Engineer: The target is a bacterial polymer-forming cytoskeletal protein.

Target sequence: MADKRADGDIIAFLGRGTEFDGKLIIKGSIRIDGEFKGEILGSGTLIIGEGANVEADIAVDNLLIFGGVKGNCHIGERVEICSTGKLVGNLKTPAFIVQEGATFDGDCQMGSKTARESLEEG

Starting binder: SLLKASFEENEDSATAYFSVRNKNGELLEIRITLETKKPEQRKMFLKMAEQMREELKKMEEELKNQ

The predicted pose of the binder on its target:
């Protein structure tokens, strides 16, 4: 397996050659292999498979991009654009990894503390 | 190994739920809801969910025979 983080715990959905639009709400670890347009919300890990094209506002805990993503991403833990991946749009995430060969075209805000943490320190 | 799967369709959404036990014995719950007003997309989503249920069952049977 070239990417062991996805091994065995991932449900592949929206298979290659399919096209969906609307609002996708997820819990757990999910991989998208087709085309999707709209919004993706949830908790857990979202993997955009190689060959997939997603045009959506995305809010999940972890985002792993092997395919194409266009839209605004608010990620709670970590984003990784893998060597085949492409992200176009604005990104807010505490951790952002871009592998050699990946494409990112947009703005990224990182390292922000939550408002709750800032208030508690006061 | 697949423990449970259930699927639901409403006028505005379709949901697939899976409960799976991984190699480490951990229980994993996966839920996916597609909200869409297009009934053909909800039906296709549920067909893909049924295909995934069958694939998980097939993989479990192969592992038991090893």
């Amino acid at each position: 397996m070239a990417d062991k983080r996805a091994d065995g715990d991932i449900i592949a959905f929206l298979g290659r050659g399919t096209e969906f639009d609307g609002k996708l709400i997820i819990k757990g670890s999910i991989r998208i292999d087709g085309e999707f347009k709209g919004e993706i919300l949830g908790s857990g890990t979202l993997i955009i498979g190689e060959g997939a094209n997603v045009e959506a506002d995305i809010a999940v805990d972890n985002l792993l991009i092997f395919g194409g993503v266009k839209g605004n991403c608010h990620i709670g833990e970590r984003v990784e654009i893998c060597s085949t991946g492409k992200l176009v749009g604005n990104l807010k995430t505490p951790a952002f990894i871009v592998q050699e060969g990946a494409t990112f075209d947009g703005d990224c805000q990182m390292g922000s503390k939550t408002a709750r943490e800032s208030l508690e320190e006061g | 190994s697949l423990l449970k799967a259930s699927f639901e369709e409403n006028e505005d959404s379709a949901t697939a739920y899976f409960s799976v036990r991984n190699k480490n014995g951990e229980l994993l719950e996966i839920r996916i809801t597609l909200e869409t007003k297009k009934p053909e997309q909800r039906k296709m989503f549920l067909k893909m969910a049924e295909q995934m249920r069958e694939e998980l069952k097939k993989m479990e049977e192969e592992l038991k025979n090893q």

All structures and binding outcomes here are computed predictions, not measurements.

What does S13→A/V20→Y/E40→K/Q41→L do to the binder?

Analyst: The modelled interaction gets stronger, and this becomes the template, the design that further swaps build on. Y20 on strand 2 reaches target I11, which valine did not. On helix 1, L41 keeps glutamine's contact with target F20 but gives up hydrogen bonds to target E19 and D21. Positions 13 and 40 make no lasting target contact. Added nonpolar contact may help, but no swap is isolated.

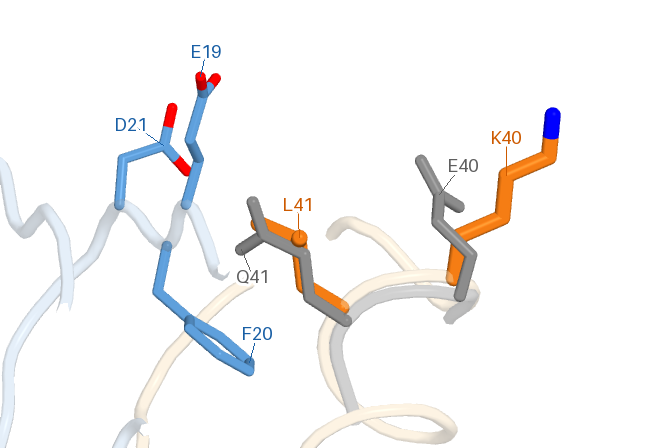
Q41→L and E40→K near target E19, F20 and D21, with old side chains gray, new ones orange and target residues blue. The close-ups each come from a single predicted structure, whose polar contacts are dashed; the description keeps to bonds found in a majority of the models.

Engineer: What about E35→Y, on strand 3?

Analyst: It is predicted to be neutral, so the template stays. Both residues lie against target K23 and I25 and form a backbone hydrogen bond with K23. That bond needs no particular side chain, which may explain the tolerance.

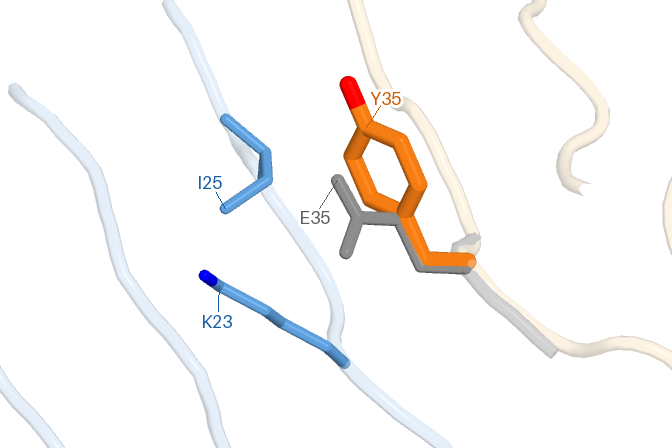
E35→Y beside target K23 and I25.

Engineer: And Y20→P/E29→L/E35→K/L56→D?

Analyst: The predicted effect is strongly negative. P20 only grazes target I11, and D56 loses leucine's contact with it. L29 stays peripheral, while K35 keeps glutamate's contacts. Uncovering I11 could be costly, as could a proline in strand 2, since proline lacks the backbone NH used in sheet pairing.

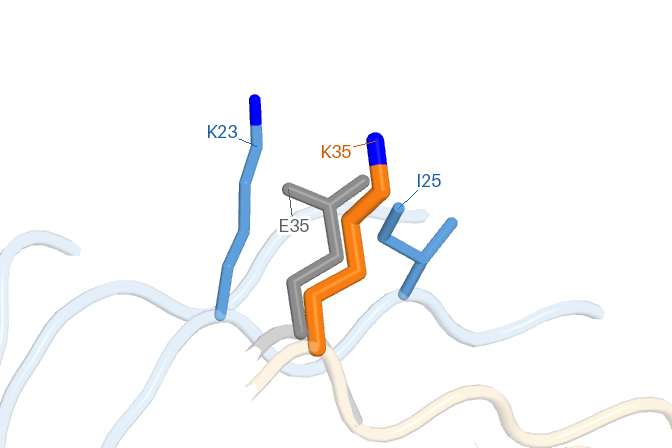
E35→K beside target K23 and I25.

Engineer: How does E29→Y/L34→P/K38→L/A49→K fare?

Analyst: The modelled interaction gets much weaker, with no reliable placement of the binder. In the template, L34 sits against target F20, L24 and F36, loop residue K38 forms a salt bridge with target D21, and A49 meets target F13. Proline could distort strand 3, leucine cannot form that bridge, and lysine brings charge to an aromatic contact. Any of these might contribute.

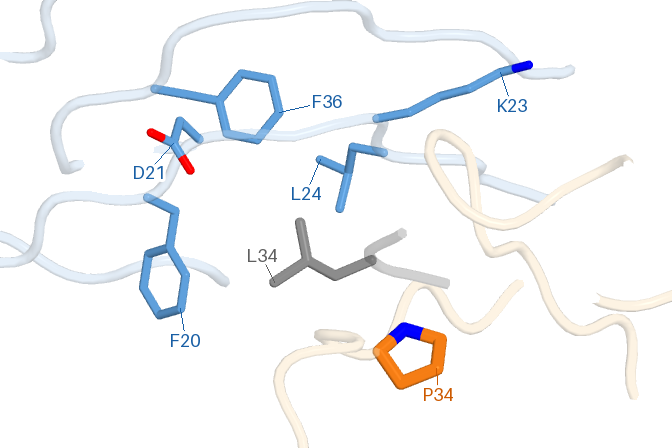
L34→P, overlaid on the template's pose, near target F20, L24 and F36.

Engineer: What happens with I30→L/E35→D/L41→E/F45→N?

Analyst: This is predicted to be highly deleterious, and the binder's position becomes uncertain. Template residues L41 and F45 cover target F20 and F13, so polar replacements plausibly suit those rings poorly. I30, which meets target I11, and E35 also give way to residues less inclined to form strands.

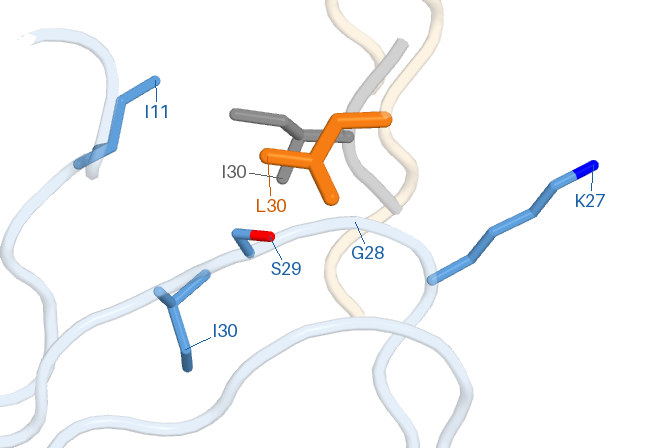
I30→L, superimposed on the template's pose, near target I11 and I30.

Engineer: Take L34→F alone.

Analyst: Its predicted effect is negative. Phenylalanine keeps leucine's contacts with target F20, L24 and F36 and also reaches D21 and G22, but binder I32 loses target L24. The larger ring may crowd the site and displace its neighbour, so touching more residues need not mean a better fit.

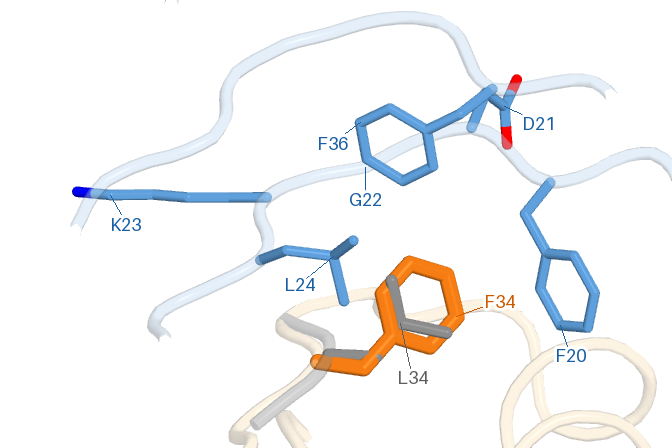
L34→F among target F20, G22, L24 and F36.

Engineer: What of R31→Y, on the same strand?

Analyst: Predicted binding is essentially unchanged, and we keep the template. Tyrosine preserves the backbone hydrogen bond to target K27 and adds side-chain contact with it. Neither that contact nor removing a positive charge beside lysine brings a clear gain.

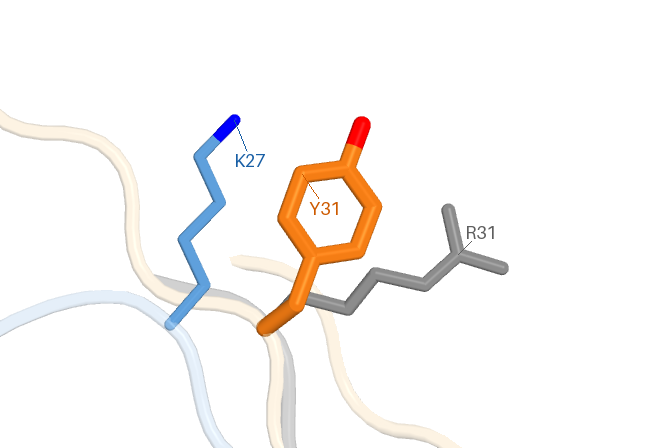
R31→Y beside target K27.

Engineer: And Y20→Q/L34→R/E35→R/F45→G?

Analyst: The modelled interaction weakens sharply, leaving no trustworthy arrangement to inspect. Arginine puts charge where L34 met the target's hydrophobic cluster, glycine removes the ring that covered target F13, and glutamine replaces the ring against target I11. Losing so much nonpolar surface is a likely explanation.

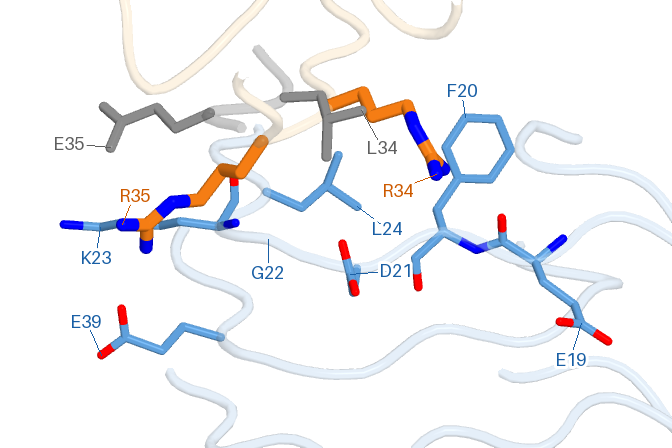
L34→R and E35→R, overlaid on the template's pose, near target F20, K23 and L24.

Engineer: How about E29→N/R31→K/T36→R/F45→Y?

Analyst: The predicted effect is severely negative, and the complex cannot be modelled with confidence. E29 and T36 only brushed the target, and R31 bonded through its backbone, so the old contacts explain little. Tyrosine's hydroxyl might fit badly where F45 met target F13, but that is conjecture.

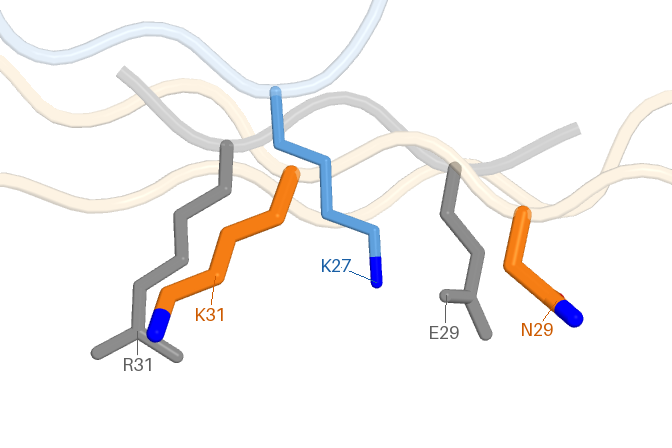
R31→K and E29→N, superimposed on the template's pose, near target K27.

Engineer: What does I30→E do?

Analyst: It is predicted to be beneficial and gives us a new template. Glutamate still touches target I11, presumably through its methylene groups. Elsewhere, binder F18 gains contact with target I11 and F13, and binder M52 with target A12. The benefit may come from this resettling, since the local contact does not explain why a charged residue helps.

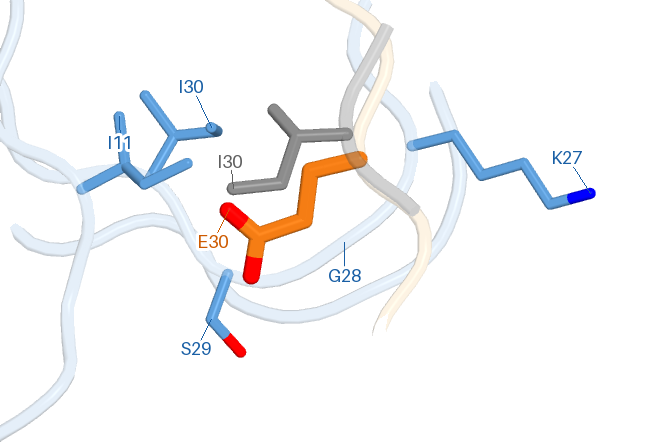
I30→E near target I11, S29 and I30.

Engineer: Consider F18→P/R31→H/E35→Q/F45→I.

Analyst: Here the modelled interaction is far weaker, without a dependable binding geometry. Proline removes the F18 ring from target I11 and F13 and may disrupt strand 2. Isoleucine replaces another ring against target F13, and its branching suits a helix less well. Positions 31 and 35 each tolerated tyrosine, so I suspect the lost aromatics more.

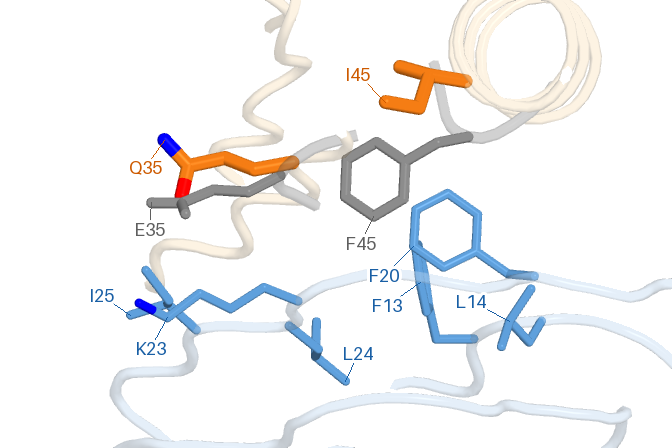
E35→Q and F45→I near target F13, K23 and I25.

Engineer: And E30→W/I32→F/E35→F/T36→N?

Analyst: That combination is predicted to be very deleterious. W30 keeps target I11 and adds a hydrogen bond to the target S29 backbone. However, F32 loses target L24, F35 loses target I25, and binder F18 and Y20 lose their target contacts. N36 remains marginal. The bulky rings on strand 3 may push the surfaces out of fit.

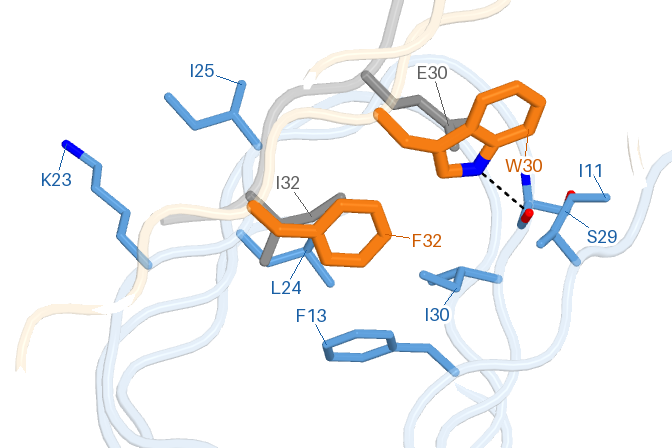
E30→W and I32→F near target I11, F13, L24 and S29, with the old binder overlaid on the new pose.

Engineer: What comes of L2→D/E30→Y/A49→G/Q51→E?

Analyst: The predicted effect is positive, making this the template. Y30 retains target I11, extends to target G28, S29 and I30, and hydrogen-bonds to the target D9 backbone. Binder N22 and L28 also engage D9, although binder E26 now sits near that like charge and Y20 leaves I11. G49 only skims target F13, and positions 2 and 51 make no steady contact. Tyrosine's broad ring and polar tip seem suited to this site, but the credit cannot be separated.

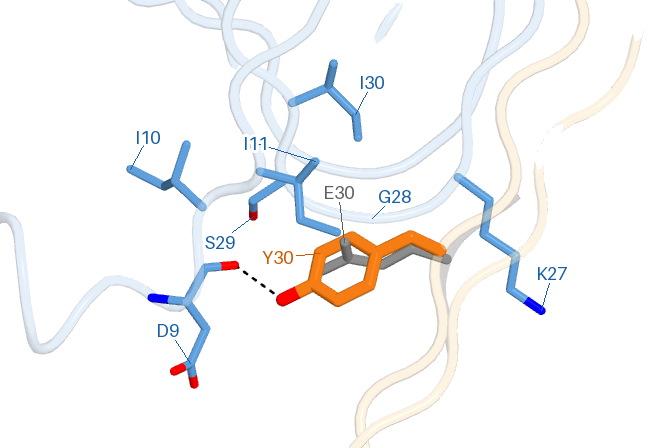
E30→Y among target D9, I11, G28, S29 and I30.

Engineer: What about L41→Q, the original residue?

Analyst: The modelled interaction holds about level, so L41 stays. Glutamine still touches target F20 and regains a hydrogen bond to the target D21 backbone. Either residue serves here, which cautions against crediting leucine for the first variant's gain.

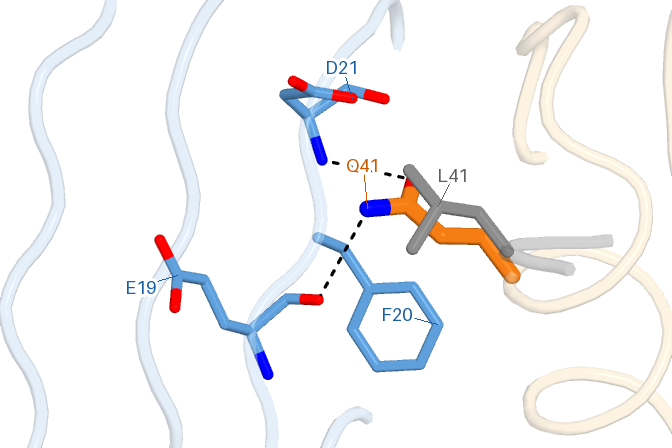
L41→Q beside target E19, F20 and D21.

Engineer: And F18→Y/K23→S/E26→Q/I32→V?

Analyst: It is predicted to be neutral, and the template is retained. Y18 keeps target I11 and F13, and V32 keeps target L24 and I30. Q26 removes the like-charge pairing with target D9, while binder position 23 stays out of contact. Binder A16 gains target F13 as L34 loses target F36. Small effects could be cancelling.

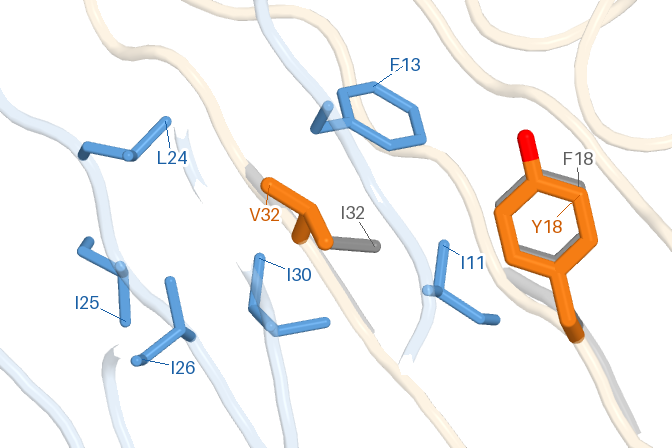
I32→V and F18→Y near target I11, F13, L24 and I30.

Engineer: How does R31→H/I32→V/K38→N/L56→V turn out?

Analyst: The modelled interaction becomes much weaker. H31 keeps its backbone bond to target K27, V32 keeps its contacts, and position 56 still just brushes target I11. N38 loses the salt bridge to target D21, and binder N22 loses its hydrogen bond to target D9, though binder E29 gains a salt bridge with K27. Since V32 appeared in a neutral variant, losing K38 is a reasonable but unproven suspect.

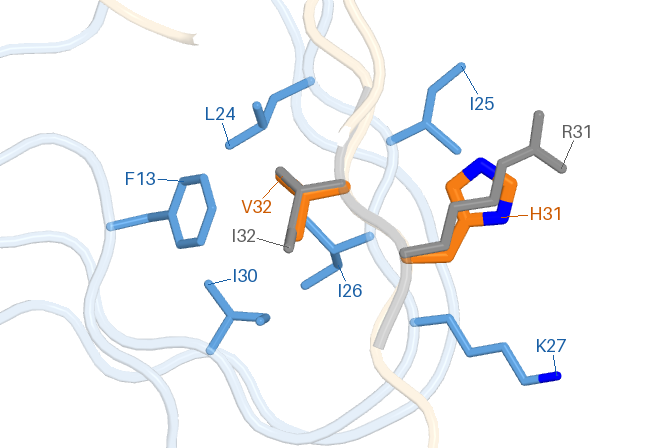
I32→V and R31→H near target L24, K27 and I30.

Engineer: Which design is best overall?

Analyst: The template carrying L2→D/S13→A/V20→Y/I30→Y/E40→K/Q41→L/A49→G/Q51→E relative to the start. Its predicted binding is far better than the starting binder's, and its interface is confidently modelled.

Final binder: SDLKASFEENEDAATAYFSYRNKNGELLEYRITLETKKPKLRKMFLKMGEEMREELKKMEEELKNQ

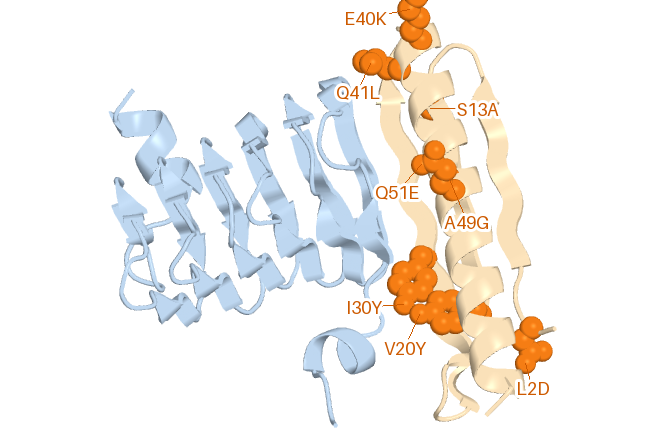
The whole final complex, with the target pale blue, the binder pale orange and side chains that differ from the start as orange spheres.

Engineer: So what does this target want from a binder?

Analyst: The predictions favor strand pairing backed by a well-fitted hydrophobic surface. Binder positions 31, 33 and 35 make backbone hydrogen bonds to target K27, I25 and K23, with some side-chain freedom at 31 and 35. Between them, moderate aliphatic residues fit: isoleucine or valine at 32, and leucine rather than phenylalanine at 34.

Binder F45, M44, M48 and M52 on the helix, with an aromatic at 18, cover the target's nonpolar patch around I11, F13, L14 and F20. Every variant replacing F45 did far worse, though always alongside other swaps. Position 41 accepts leucine or glutamine. At 30, glutamate beats isoleucine, and the best design has tyrosine reaching toward target D9. Lysine at 38 looks worth keeping opposite target D21.

The predictions argue against prolines in the strands, charge at 34, small or polar residues at 45, and extra bulk at 32 and 34. Apart from L34→F, those warnings rest on combined swaps.